# Mutating an antibody against a Streptomyces PIG-L family deacetylase

The target was a PIG-L family deacetylase from Streptomyces: MAGDGSGRLTVTAIGPSGLGTFARRQTAASGGWGEWQPLFGWSAAAPALAVNADGRLEAFSLSPGGARLNHRWQTSPGGDVHPGGEFGEPGIRLVATPTAALDATGRLHVFAVTVAGRIRRRVQSGPSGGWHPWTAFGDRTVAPVVAGTPAL

The starting antibody Fv, with heavy (HC) and light (LC) chains each numbered sequentially: VH: QVQLVQSGAEVKETGESLNISCKVSGNSSTDSFISWVRQMPGNGLEWMGRIFPDDSYINYRPSFQGHVTISADKSTSTAYLQWRSLKASDTAMYYCARETLTWDKSTGKYILFVIWGQGTMVTVSS VL: EIVMTQSPLTLPVTPGAPASISCRSSQSLLNELGNLYLDWYLQKPGQSPQLLIYLASNRASGVPDRFSGSGSGTDFTLKISRVEAEDVGVYYCMQSLETLDFGQGTRLEIK

The two are predicted to dock like this:
Amino acid sequence: MAGDGSGRLTVTAIGPSGLGTFARRQTAASGGWGEWQPLFGWSAAAPALAVNADGRLEAFSLSPGGARLNHRWQTSPGGDVHPGGEFGEPGIRLVATPTAALDATGRLHVFAVTVAGRIRRRVQSGPSGGWHPWTAFGDRTVAPVVAGTPAL
Amino acid sequence: QVQLVQSGAEVKETGESLNISCKVSGNSSTDSFISWVRQMPGNGLEWMGRIFPDDSYINYRPSFQGHVTISADKSTSTAYLQWRSLKASDTAMYYCARETLTWDKSTGKYILFVIWGQGTMVTVSS
Amino acid sequence: EIVMTQSPLTLPVTPGAPASISCRSSQSLLNELGNLYLDWYLQKPGQSPQLLIYLASNRASGVPDRFSGSGSGTDFTLKISRVEAEDVGVYYCMQSLETLDFGQGTRLEIK
Repeated sequence: MAGDGSGRLTVTAIGPSGLGTFARRQTAASGGWGEWQPLFGWSAAAPALAVNADGRLEAFSLSPGGARLNHRWQTSPGGDVHPGGEFGEPGIRLVATPTAALDATGRLHVFAVTVAGRIRRRVQSGPSGGWHPWTAFGDRTVAPVVAGTPAL
Repeated sequence: QVQLVQSGAEVKETGESLNISCKVSGNSSTDSFISWVRQMPGNGLEWMGRIFPDDSYINYRPSFQGHVTISADKSTSTAYLQWRSLKASDTAMYYCARETLTWDKSTGKYILFVIWGQGTMVTVSS
Repeated sequence: EIVMTQSPLTLPVTPGAPASISCRSSQSLLNELGNLYLDWYLQKPGQSPQLLIYLASNRASGVPDRFSGSGSGTDFTLKISRVEAEDVGVYYCMQSLETLDFGQGTRLEIK
């Protein structure tokens, strides 16, 4: 769940067994809720949400097997959602939906844990802007500790 | 206009290996599962397992896990069902099926569309 | 795994008469959004299965009005108001809430 720059909350959900993802937005800052809208197709979990410095929402969804990370975003605060595209690192499989946070300069950072237990990071090139390539974050392997971590 | 075209009928002996295929043609989306379904002679449909070819995510029905291998080649849009050693009880019709999610605006729901291949008859004699 | 139980397994019907097929699931097929993940398929002799009803009650494109589906939670029914010769085949219910599971099939026969 996240609030956008219009003061409206957005909640995301996933269907059983990855049967599609969808979102619901408030109709006003303190109002009721709009209709459910489709967000991503087959997915491993409910999409992650983050808010840009300019109030636009960013959404991220992991494919069922974790090999593809999909990305959609609002084209304006509270506006339409771009169809999106691939956001993940080619050839890299993730254990869970990434997390994202805004830094003090107004840039979003996206953090992902690979199946090998490594942390990868992608950072906006400017506030509410495009994205730099994925890079390593830290120099240690972490245990992939998330709900839905594969039992291997 | 999506079609699933399966490999031809097979006549095999017990202990032989086999690989049958399911090619997705037409305007294909990578956001789909491909399922395998068995129909033994005179019997109903049995779901065996599925693969998400885009990331090779596989689910098996527990009774089939270890007895068959499901795989896919994303570059050729082809899914496979494989046996290392066939048994007489593997005699059956095998269907592939493509599972696609489509948002139905009129109901506000995702619909699971399933498109079936024509089937591959496998006959295993002892 | 969801066990799907159909009855009857064989259904002899006089042409023009109504027919009714039951399907029961071992757990609810209702999701939190109010969807019933139960589909009905017809497999005509020598053919692949073809969709008749999706989400318990919606007719697929090209399916005649004489077919209707209903149900709630774990109990589902397919009805044919007037059986025609072309309706011969095996009817399957299928759950799609959690992977796929099929009922045993109901063979509809003209007597």

All structures and binding outcomes below came from computation, and none was measured.

## Candidate 1: HC D55->L

HC D55, in CDR-H2, hydrogen-bonded to target S63 and the G65 backbone, lay against G65 and A67, and bonded to R93 through its own backbone. Leucine was predicted to weaken binding severely, and the parent sequence stayed unchanged. No reliable complex emerged, probably because leucine, although similar in size, cannot form aspartate's side-chain hydrogen bonds.

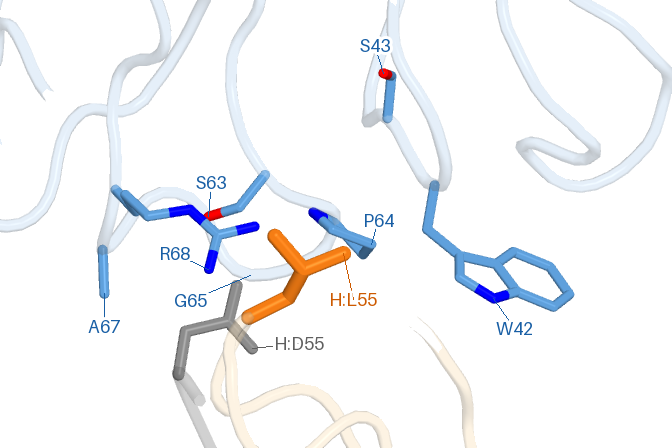
HC D55->L overlaid on the parent pose, with the old side chain gray, the new one orange, and target residues including S63, G65 and A67 blue. Here and below, any dashes link polar atoms that lie close in one sampled model; only those that persist from model to model count as bonds in the text.

## Candidate 2: HC L112->E

HC L112, in CDR-H3, rested against target W42. The predicted effect of glutamate was strongly negative, so it was dropped. The antibody could not be placed with confidence, plausibly because burying a charge against tryptophan costs more than burying leucine.

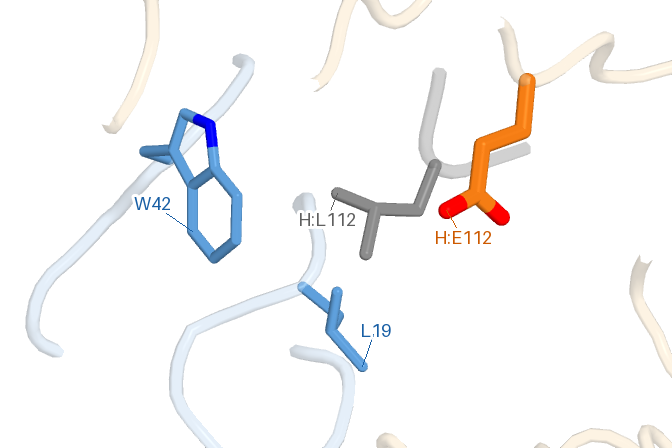
HC L112->E overlaid on the parent pose, beside target L19 and W42.

## Candidate 3: HC D31->Q

HC D31, in CDR-H1, touched target W42, hydrogen-bonded to its backbone and formed a salt bridge with target R68. Glutamine was predicted to be harmless but no real improvement, and aspartate stayed. The new side chain only grazed target W42, R68 and N70, suggesting that the original contacts contributed little overall.

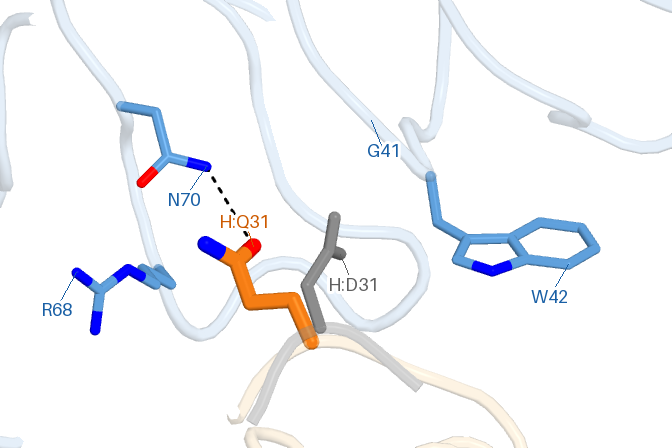
HC D31->Q with target G41, W42, R68 and N70.

## Candidate 4: HC R50->V and HC L112->V

HC R50, in CDR-H2, only brushed target S17 and W42, while HC L112 leaned on W42. The two valines underperformed badly in silico and were discarded. There was no dependable pose to inspect. Shortening both side chains may have left gaps around target W42, but neither mutation could be blamed individually.

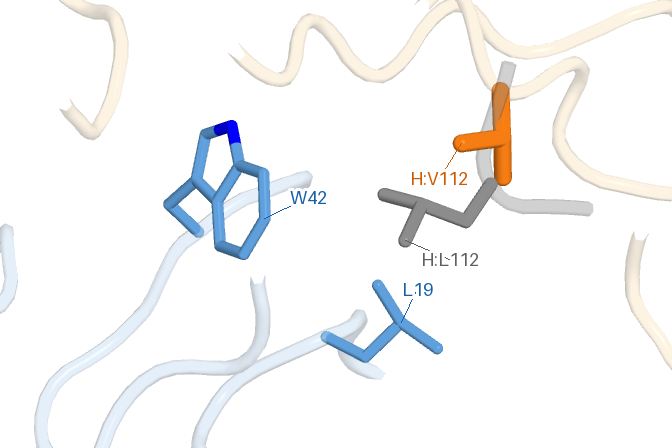
HC L112->V with target L19 and W42.

## Candidate 5: HC D55->Y

Tyrosine replaced HC D55, the hydrogen-bond partner of target S63 and G65. It was predicted to impair binding greatly and was not kept. No convincing complex formed. Together with the leucine result, this suggested that the target loop needed a compact polar partner, a role that a hydroxyl on a bulky ring could not fill.

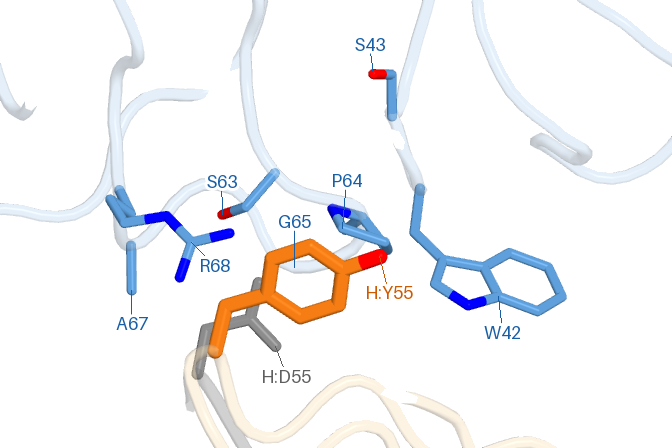
HC D55->Y overlaid on the parent pose, near target S63, P64, G65 and A67.

## Candidate 6: HC R50->E and HC E99->R

These mutations reversed two charges. HC R50 lightly touched target S17 and W42, and HC E99, in CDR-H3, hydrogen-bonded through its backbone to W42. The swap was predicted to be very harmful, leaving the parent sequence in place.

The binding geometry was unresolved, and the original contacts explained little, since a backbone bond can survive a side-chain change. One or both residues might have helped organize the antibody's loops.

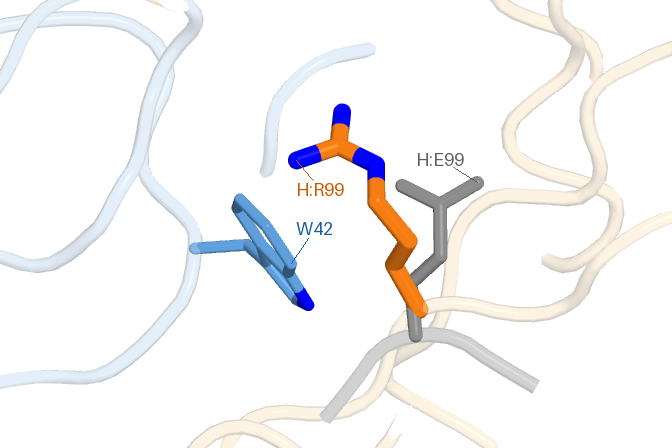
HC E99->R beside target W42.

## Candidate 7: HC Y57->L and HC T100->F

HC Y57, in CDR-H2, lay against target P64 and G65, while HC T100, in CDR-H3, scarcely reached target W42. The pair was predicted to weaken binding sharply and was set aside. No trustworthy pose resulted. Losing an aromatic face against proline, crowding CDR-H3 with phenylalanine, or both could have been responsible.

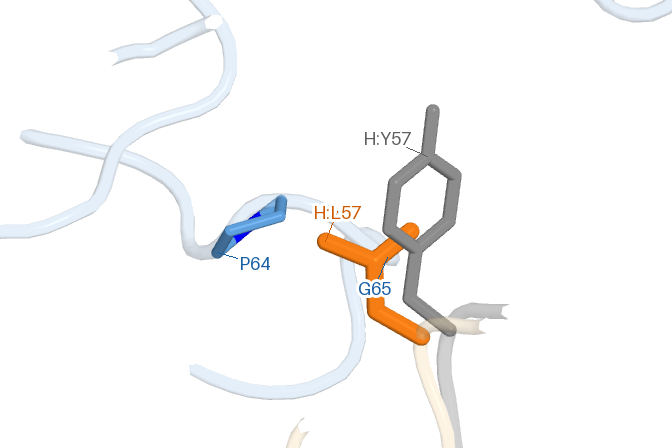
HC Y57->L overlaid on the parent pose, with target P64 and G65.

## Candidate 8: LC E98->I

LC E98, in CDR-L3, made only glancing contact with target S17. The predicted effect of isoleucine was neutral, and glutamate was retained. The contact remained marginal, which probably explained why trading a charge for a hydrophobic group mattered so little.

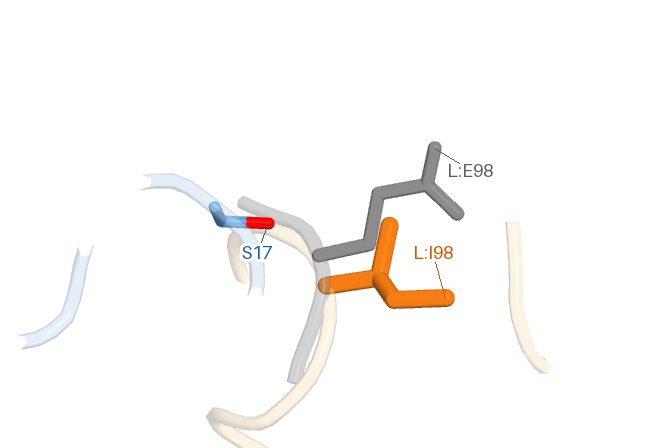
LC E98->I beside target S17.

## Candidate 9: HC R50->T and HC L101->A

HC R50 skimmed target S17 and W42, whereas HC L101, in CDR-H3, nestled against target L19, G41 and W42. This candidate underperformed by a wide margin in silico and went no further. Its pose was uncertain. Alanine may have removed useful hydrophobic packing, although replacing HC R50 could also have caused the loss.

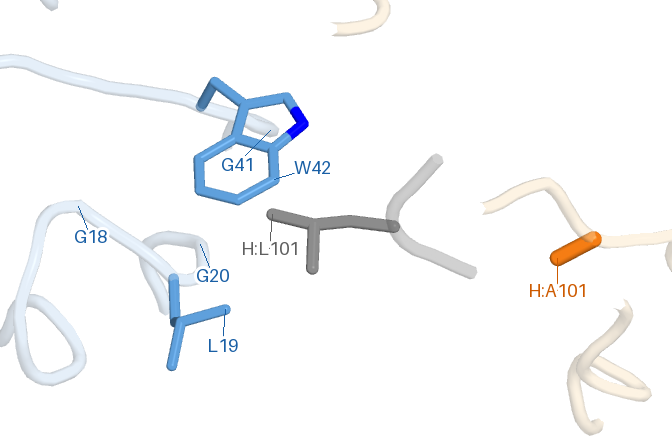
HC L101->A overlaid on the parent pose, near target L19, G41 and W42.

## Candidate 10: HC S32->V and HC F33->Y

In CDR-H1, HC S32 hardly contacted target W42, while HC F33 sat against target W42 and P64. Together the mutations were predicted to improve binding, and this candidate became the parent sequence.

Valine remained peripheral and tyrosine kept phenylalanine's partners, so these contacts did not explain the gain. Neither mutation was tested alone.

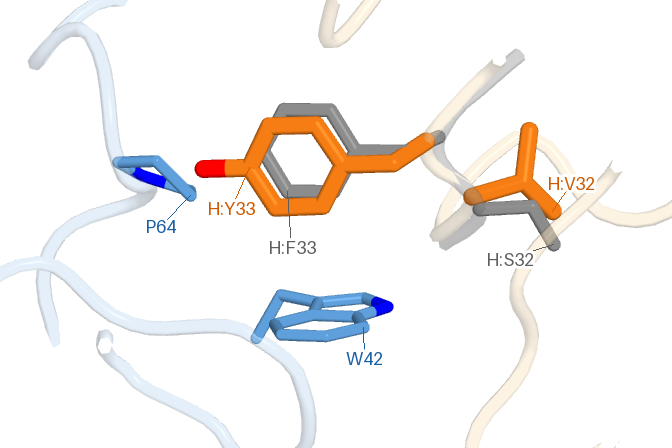
HC S32->V and HC F33->Y with target W42 and P64.

## Candidate 11: HC Y33->R

Arginine replaced HC Y33, whose ring touched target W42 and P64. The mutation was predicted to impair binding, so tyrosine stayed.

Arginine still met target W42 and added a hydrogen bond to the target S17 backbone, but lost P64. Elsewhere, LC T99 lost its backbone bond to S17, and HC D31 bonded to W42 through its own backbone in place of its earlier bond. An aromatic ring probably suited the tryptophan and proline surface better than a flexible, charged chain.

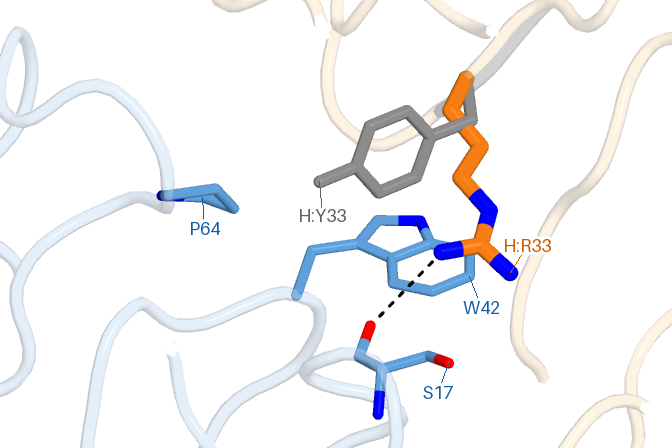
HC Y33->R with target S17, W42 and P64.

## Candidate 12: HC Y110->F

HC Y110, in CDR-H3, covered target G20, T21, F22 and P38 and hydrogen-bonded to the backbones of T21, L39 and F40. Phenylalanine was predicted to strengthen binding and entered the parent sequence.

The ring kept its packing partners, while the hydrogen bonds disappeared and HC W103 lost contact with target F22. A buried hydroxyl must give up its bonds to water, and here the replacement bonds may not have repaid that cost.

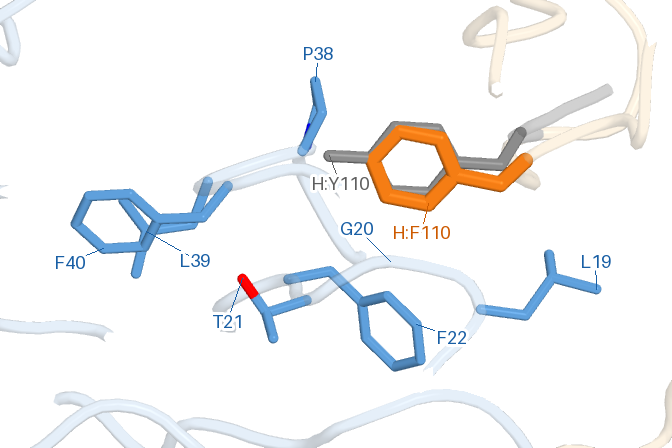
HC Y110->F among target G20, T21, F22, P38, L39 and F40.

## Candidate 13: HC L101->P and HC F113->E

HC L101 contacted target L19, G41 and W42, while HC F113, also in CDR-H3, had no consistent target contact. The pair was predicted to be helpful, and both mutations joined the parent sequence.

Proline kept leucine's partners, and glutamate made no lasting contact. HC W103 regained target F22, and HC L112 picked up target L19. Proline restricts the backbone and may have settled the loop into a better fit, though its effect could not be separated from glutamate's.

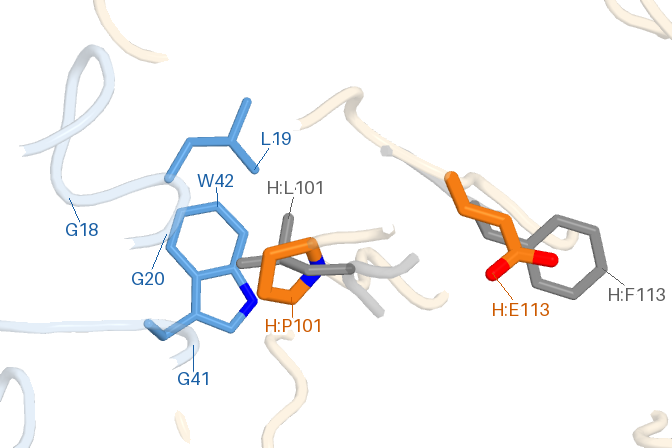
HC L101->P and HC F113->E with target L19, G41 and W42.

## Candidate 14: HC D55->E and HC F110->I

In the parent sequence, HC D55 hydrogen-bonded to target S63, R93 and the G65 and G66 backbones, and HC F110 spanned target L19, G20, T21, F22 and P38. The predicted effect was strongly negative, and neither mutation was kept.

Glutamate retained the bonds to target S63 and G65 but exchanged G66 and R93 for the A67 and R68 backbones. Isoleucine reached only target F22. HC W103 lost target W36 and Q37, while LC L33 gained W36. Losing the broad ring was a plausible cause, but the longer acid may also have contributed.

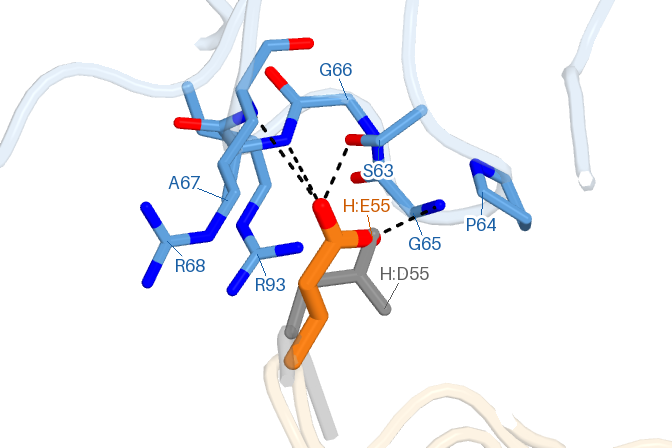
HC D55->E with target S63, G65, G66, A67, R68 and R93.

## The final design: HC S32->V, F33->Y, L101->P, Y110->F and F113->E

Candidate 13 was the best overall, with a confidently modelled interface, and far outperformed the starting antibody in silico.

Its sequence: VH: QVQLVQSGAEVKETGESLNISCKVSGNSSTDVYISWVRQMPGNGLEWMGRIFPDDSYINYRPSFQGHVTISADKSTSTAYLQWRSLKASDTAMYYCARETPTWDKSTGKFILEVIWGQGTMVTVSS VL: EIVMTQSPLTLPVTPGAPASISCRSSQSLLNELGNLYLDWYLQKPGQSPQLLIYLASNRASGVPDRFSGSGSGTDFTLKISRVEAEDVGVYYCMQSLETLDFGQGTRLEIK

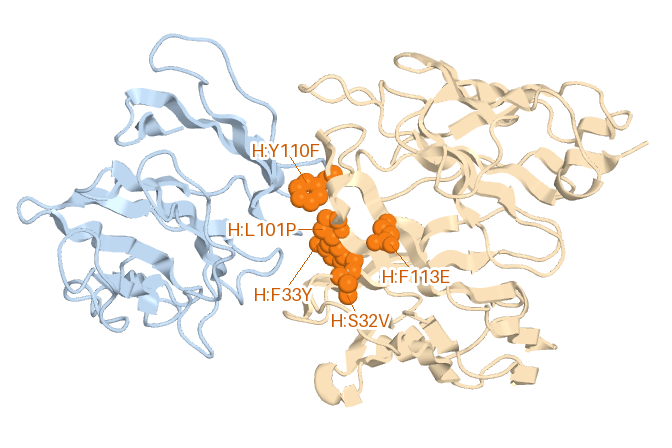
The final complex, with the target pale blue, the antibody pale orange and the mutated side chains as orange spheres.

## What this target wants from a binder

The predictions favored nonpolar and aromatic cover around target W42. Rings at HC 33, 52 and 57 met target P64, with the first two also touching W42, while HC P101 and L112 bridged target W42 and L19. At the patch around target F22 and P38, they favored phenylalanine over tyrosine at HC 110, alongside HC W103. The target loop from S63 to A67 was best served by a short hydrogen-bonding acid, aspartate, at HC 55. LC L97 and T99 added backbone bonds to target S17, while HC 31 and LC 98 each tolerated the replacement tried.

The predictions argued against hydrophobic or bulky residues at HC 55, an acid at HC 112 and arginine at HC 33. On the weaker evidence of paired mutations, they also discouraged replacing HC R50, trimming HC 101 to alanine, and removing the rings at HC 57 and 110.